# Reading a nanobody's interface with an mRNA interferase

The starting design is a 123-residue nanobody that sits against its target, an mRNA interferase from Gammaproteobacteria, mainly through its CDR3 loop. All structures and binding outcomes here are computed, not measured.

Target: MNRGDVYWVDLNPTQGSEINKQRPCVIVGATPINRARNTVVVVPLSTAARSRPPIVISVQCLGKQVAAICDQIRTVDKSRFMKSAGKLSTEDMDILDDSLRQILSL

Starting nanobody: QVQLVESGGGLAKPGGSLRLSCVATGTISSRNDMGWYRQAPGKDRELVAEILSDGGIKYADSVKGRFTISRDDAKNAVYLQMSDLKSEDTAVYYCNIVNYNLDDEELDAYTYWGQGTRVTVSS

Structure prediction before any mutation:
Amino acid sequence: MNRGDVYWVDLNPTQGSEINKQRPCVIVGATPINRARNTVVVVPLSTAARSRPPIVISVQCLGKQVAAICDQIRTVDKSRFMKSAGKLSTEDMDILDDSLRQILSL
Amino acid sequence: QVQLVESGGGLAKPGGSLRLSCVATGTISSRNDMGWYRQAPGKDRELVAEILSDGGIKYADSVKGRFTISRDDAKNAVYLQMSDLKSEDTAVYYCNIVNYNLDDEELDAYTYWGQGTRVTVSS
Repeated sequence: MNRGDVYWVDLNPTQGSEINKQRPCVIVGATPINRARNTVVVVPLSTAARSRPPIVISVQCLGKQVAAICDQIRTVDKSRFMKSAGKLSTEDMDILDDSLRQILSL
Repeated sequence: QVQLVESGGGLAKPGGSLRLSCVATGTISSRNDMGWYRQAPGKDRELVAEILSDGGIKYADSVKGRFTISRDDAKNAVYLQMSDLKSEDTAVYYCNIVNYNLDDEELDAYTYWGQGTRVTVSS
């Protein structure tokens, strides 16, 4: 699990046994930390949000333009990571990094 | 919504064969993964085999060489051919589908499960 990798992630605990909803999330946590811990820091992706830099930025994933919701940055247990959904480009990760620096006052 | 119906379970002797079938109905996306899981009494549900919409296949180590997964996209069906059955294969077998929605309004995936079909292997 490397920075910039995208996975389908179960963000909501299952209430029943029949249906598990998943959302694509990009890994933003440092790769050495991801290897050492049971949790990974991610930013969720969506099609429902309008671009509003630095909080919501546009990235290319899953063959389309999607939104990275940077202020919804969170930790997720590795057991909730499902299938790979690709990887963001270096260019998109540079923009995402800049947005995170701004949101976190770094 | 997706509904899954498994069939083909039953009683078998060691070394015998069974073929499980699962038919999915409802709104099924063009990108979906189908699979078989099993749960023995007192154990967690475990992956047996899965088949992706692009044709990728994965088996649990315990069933490699004995079980074969296949799909029929025209029928929205997935099959598990079980051969050389062992007592360890006794479980309730569940079919699942992961439906991926990649449209302009939704970017999510849903996992749906069948009710299960019982397989018993006893001498």

Numbering is sequential along each chain, without an antibody numbering scheme. CDR3 lies across the target's W8, its I19–Q22 stretch and a patch around L45 and V66. The nanobody's D33 (CDR1) and E50 (CDR2) form salt bridges with target K83. Each step mutates the running best, initially the starting design, and is compared with it.

## Step 1: E105K

E105, in CDR3, only grazes target T47. What does reversing its charge do?

Prediction: The mutation is predicted to be harmless, with no real gain, and the running best stays. Lysine also just brushes T47, while the nanobody's D103 gains a backbone hydrogen bond to that residue. Charge probably matters little at so peripheral a position.

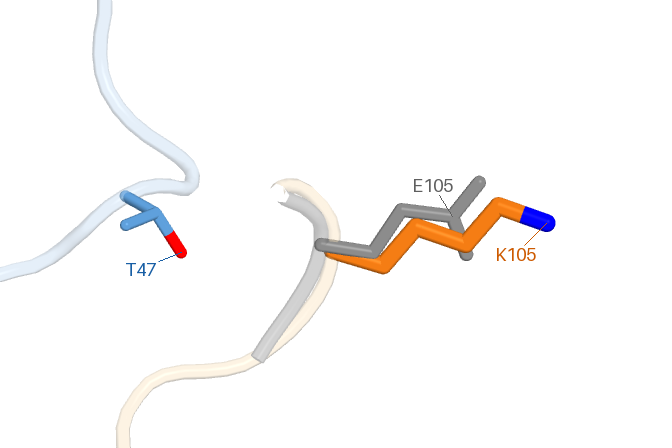
E105K beside target T47, with the old side chain gray, the new one orange and target residues blue. The close-ups each come from a single predicted structure, whose polar contacts are dashed; a bond that most other predictions lack is treated as absent in the text.

## Step 2: V98D

V98, near the start of CDR3, makes slight contact with target Q22. How does an acid fare here?

Prediction: Predicted affinity increases, and V98D is carried forward. D98 packs against target K83 and forms a salt bridge with it, which likely explains the gain. Elsewhere, the nanobody's Y110 gains packing on target N20, while T111 loses its backbone hydrogen bond to N20.

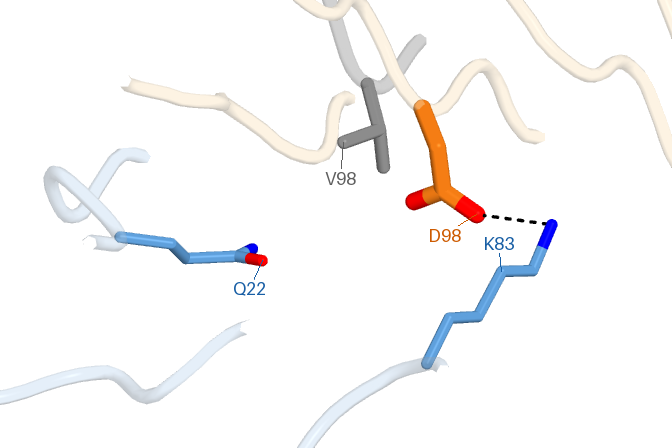
V98D with target Q22 and K83.

## Step 3: L107Y

L107, in CDR3, nestles among target W8, P24, L45, S46, T47, L62 and V66. What happens with tyrosine?

Prediction: The variant is far less likely to bind, by the model, and has no reliable pose. This largely hydrophobic pocket probably cannot accommodate a larger ring with a polar tip.

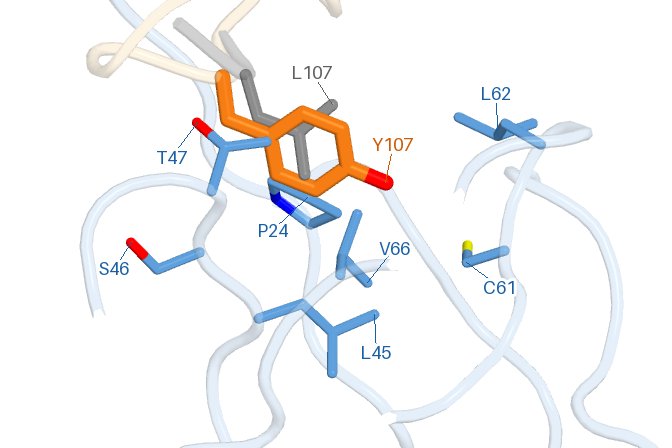
L107Y with target P24, L45, S46, T47, C61, L62 and V66.

## Step 4: D33G

D33, in CDR1, forms a salt bridge with target K83. What follows from removing its side chain?

Prediction: This is predicted to destabilize the complex severely, leaving no trustworthy placement. The nanobody's E50 and D98 apparently cannot make up for the missing charge, though glycine may also loosen CDR1.

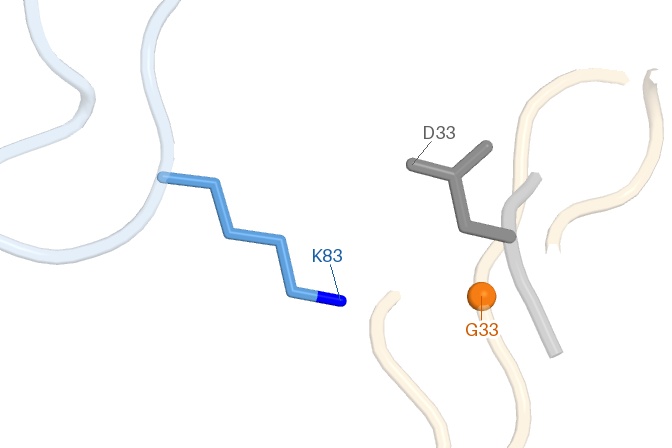
D33G with target K83.

## Step 5: D108G

In the running best, CDR3's D108 rests against target K21 and forms a salt bridge with it. How does glycine compare?

Prediction: The design is predicted to bind much worse. G108 only skims target W8, K21 and Q22, and the nanobody's L107 loses its packing on target L45. Losing the charge pair may also unsettle the neighboring leucine.

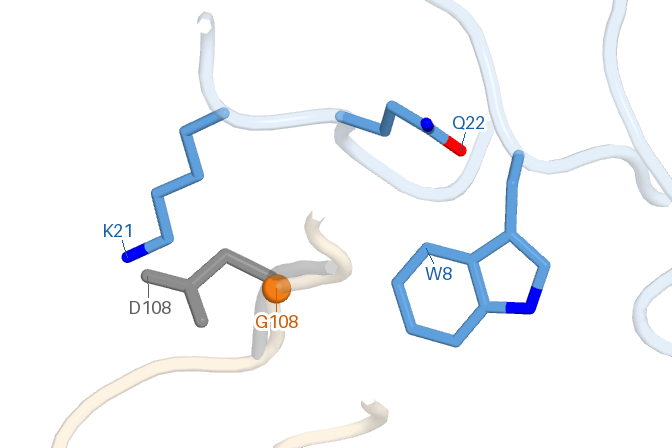
D108G with target W8, K21 and Q22.

## Step 6: L107P

The nanobody's L107 occupies the pocket around target P24, L45 and V66. What does proline do there?

Prediction: Predicted affinity decreases sharply, and no dependable pose emerges. Proline is nonpolar but short, and it constrains the backbone. Together with the tyrosine result, this suggests the pocket needs leucine's shape as well as its hydrophobicity.

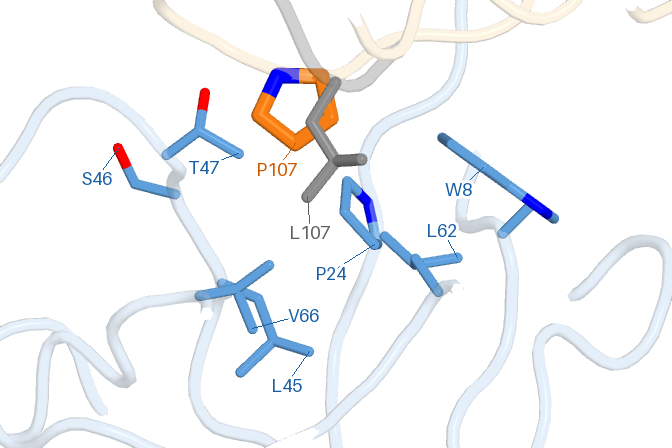
L107P with target W8, P24, L45, S46, T47, L62 and V66.

## Step 7: A109G

A109, in CDR3, packs against target W8 and Q22 and shares a backbone-to-backbone hydrogen bond with Q22. What is the effect of deleting its methyl group?

Prediction: The mutation is predicted to be harmful. G109 keeps the hydrogen bond but loses the packing, so the methyl seems to fill a useful space.

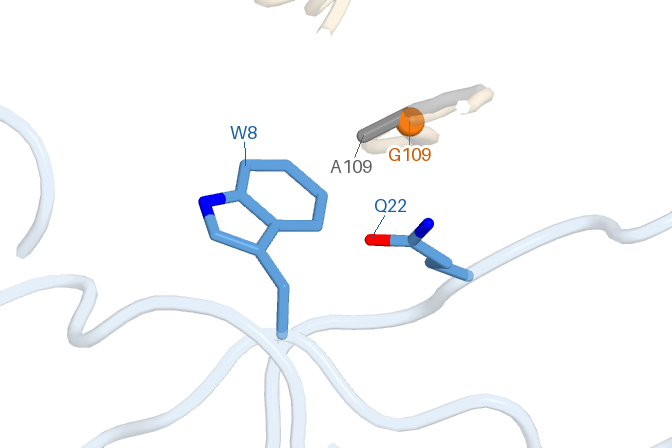
A109G with target W8 and Q22.

## Step 8: T111R

T111, in CDR3, hydrogen-bonds to target Q22. How does a long, positive side chain do?

Prediction: Predicted affinity is about unchanged, so the running best keeps threonine. R111 gains a backbone-to-backbone hydrogen bond with target N20 but brings positive charge near K83. The nanobody also loses D98's packing on K83, D108's salt bridge with K21 and Y110's packing on N20. The contacts do not readily explain why this costs so little.

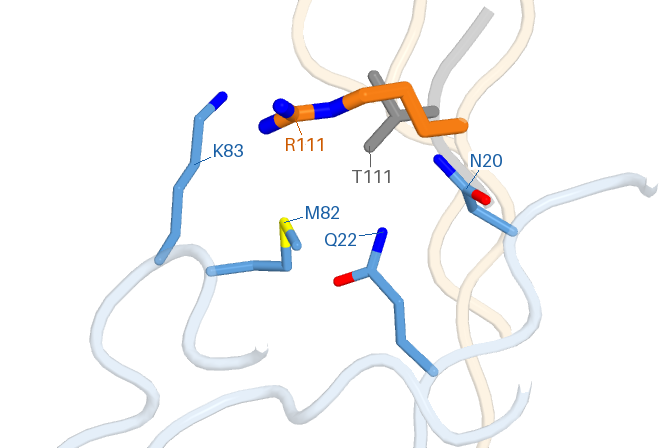
T111R with target N20, Q22, M82 and K83.

## Step 9: A109R

The nanobody's A109 holds its methyl against target W8 and Q22. What if arginine takes its place?

Prediction: The variant is predicted to bind far worse and cannot be placed with confidence. A long, charged side chain probably has no room where the loop runs so close to the target.

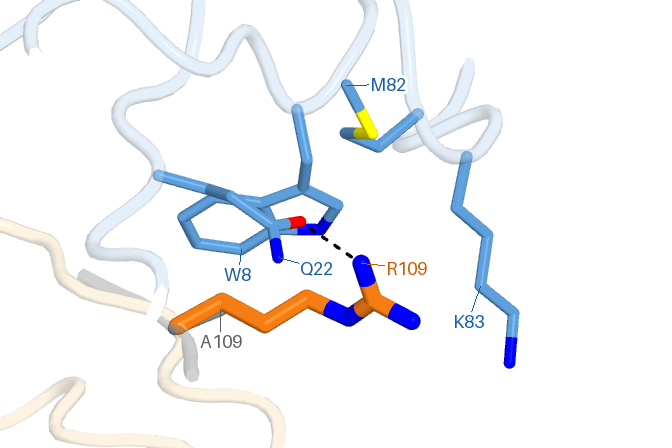
A109R with target W8, Q22, M82 and K83.

## Step 10: Y110S

Y110, in CDR3, lies against target I19, N20 and K21. What changes with a small polar residue?

Prediction: Binding is less likely, by the model. S110 makes only glancing contact with N20, K21 and Q22. The ring's broad surface probably provides packing that serine cannot.

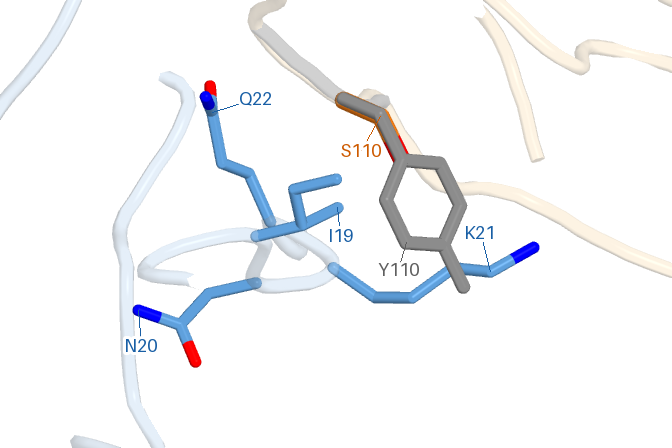
Y110S with target I19, N20, K21 and Q22.

## Step 11: T111M

The nanobody's T111 has a hydrogen bond to target Q22. How does methionine fare?

Prediction: This is predicted to be very harmful, and the pose becomes uncertain. Since arginine is tolerated, length alone is an unlikely cause. The position may prefer a polar side chain.

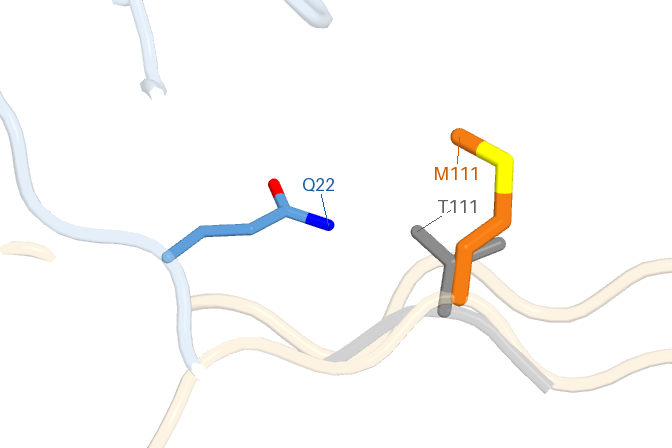
T111M near target Q22, with the variant laid onto the earlier design's pose.

## Step 12: D103Q

D103, in CDR3, makes a backbone hydrogen bond to target K64. What does a longer, neutral side chain do?

Prediction: Predicted affinity decreases. Q103 has no consistent target contact, and the nanobody's L107 loses its packing on target L45, although E105 gains a backbone hydrogen bond to T47. Aspartate may help hold this part of the loop in shape.

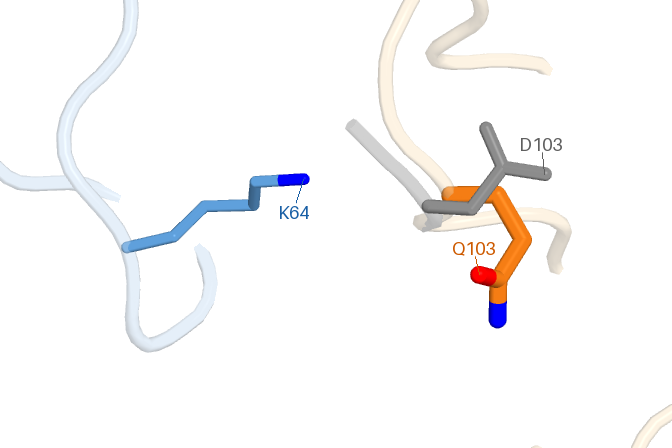
D103Q with target K64.

## Step 13: A109F

The nanobody's A109 sits against target W8 and Q22. What happens with an aromatic ring there?

Prediction: The mutation is predicted to destabilize the complex greatly, with no convincing pose. The glycine, arginine and phenylalanine results together suggest a space that fits a methyl and little more.

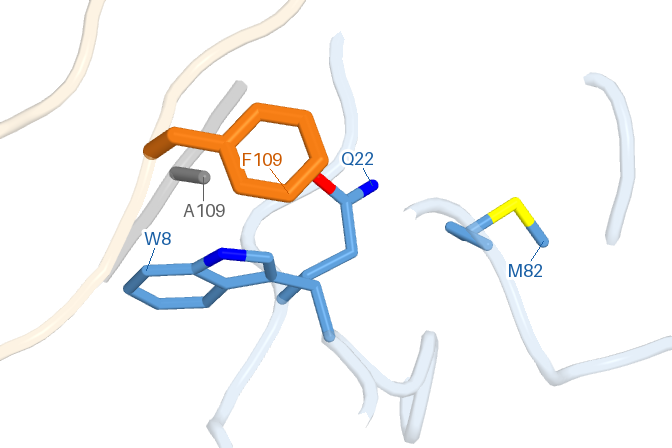
A109F with target W8, Q22 and M82.

## Step 14: L102K

L102, in CDR3, packs against target W8 and makes a backbone hydrogen bond to K64. How does lysine compare?

Prediction: By the model, binding becomes much less likely, and the nanobody finds no reliable position. Lysine probably disrupts a hydrophobic contact while adding positive charge near target K64.

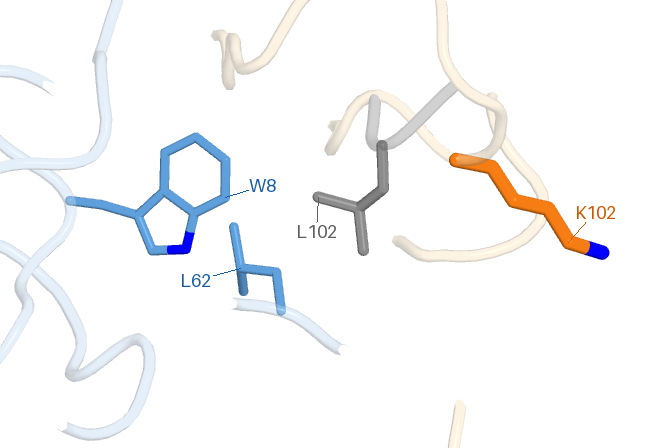
L102K with target W8 and L62.

## Step 15: L102I

The nanobody's L102 meets target W8 with its side chain and K64 through a backbone hydrogen bond. What does its isomer do?

Prediction: The mutation is predicted to be helpful, and L102I joins V98D in the running best. I102 packs against both W8 and L62, though the K64 bond disappears and the nanobody's L107 loses its packing on target T47 and L62. Branching closer to the backbone likely fits this hydrophobic surface better.

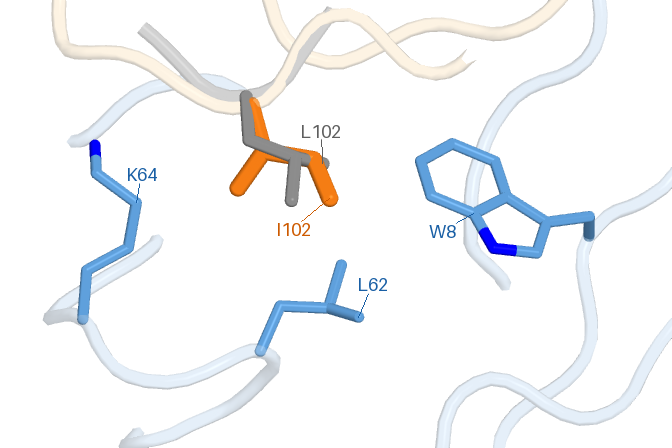
L102I with target W8, L62 and K64.

## Step 16: T111Y

In the new running best, the nanobody's T111 still hydrogen-bonds to target Q22. How does tyrosine fare?

Prediction: The design is predicted to bind far worse. Y111 packs against N20 and Q22 and hydrogen-bonds to N20, and the nanobody's L107 regains target T47, but D104 loses its salt bridge with target K64. Added contacts need not mean a better design. As with methionine, a bulky, mostly nonpolar side chain may suit this position poorly.

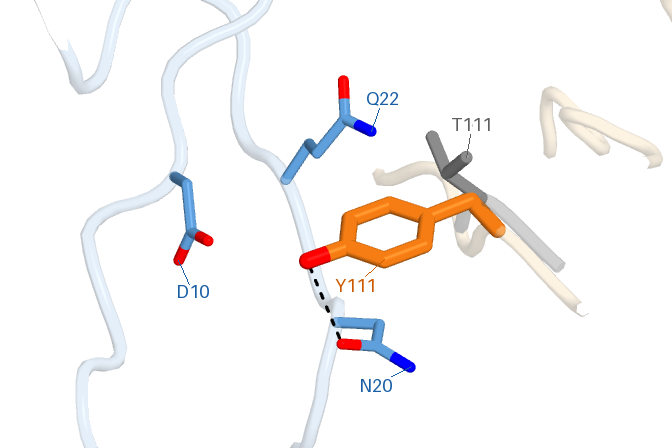
T111Y with target D10, N20 and Q22.

## Step 17: D104M

D104, in CDR3, forms a salt bridge with target K64. What does a nonpolar replacement do?

Prediction: Predicted affinity decreases steeply. M104 hardly reaches K64. The nanobody gains backbone hydrogen bonds from I102 to target K64 and from E105 to T47, and L107 packs against T47, but these apparently cannot replace the charge pair.

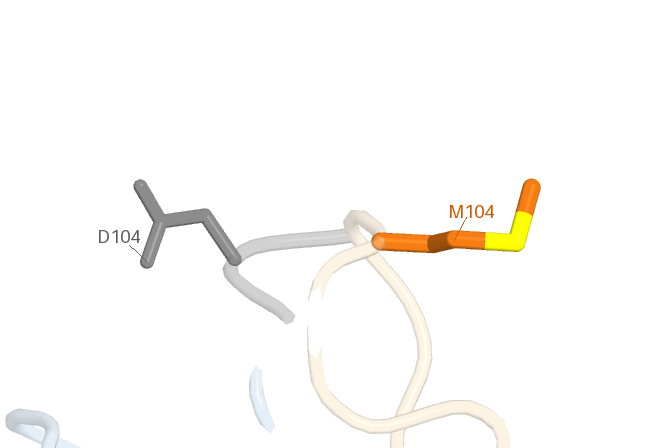
D104M, with the old binder laid onto the new pose and no target residue close enough to draw.

## The final design

The best design overall is V98D/L102I. It is predicted to bind far better than the starting design, and its modelled interface is moderately confident.

Final nanobody: QVQLVESGGGLAKPGGSLRLSCVATGTISSRNDMGWYRQAPGKDRELVAEILSDGGIKYADSVKGRFTISRDDAKNAVYLQMSDLKSEDTAVYYCNIDNYNIDDEELDAYTYWGQGTRVTVSS

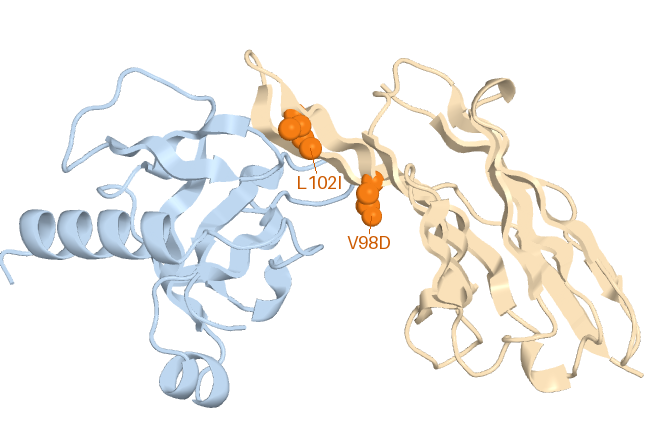
The whole final complex, with the target pale blue, the nanobody pale orange and the side chains that differ from the start as orange spheres.

## What this target wants from a binder

The predictions favor acids facing the target's lysines: the nanobody's D33 and D98 at K83, D104 at K64 and D108 at K21. E50 also pairs with K83 but is not tested.

They also favor closely fitted nonpolar side chains: isoleucine at nanobody position 102 against target W8 and L62, leucine at 107 in the pocket around L45 and V66, and alanine at 109 against W8 and Q22. Tyrosine at 110 covers target I19–K21, aspartate is preferred to glutamine at 103, and threonine or arginine suits 111. Position 105 tolerates either charge.

The modelled results argue against removing the tested acids, putting lysine at 102, tyrosine or proline at 107, enlarging 109, shrinking 109 or 110, and placing methionine or tyrosine at 111.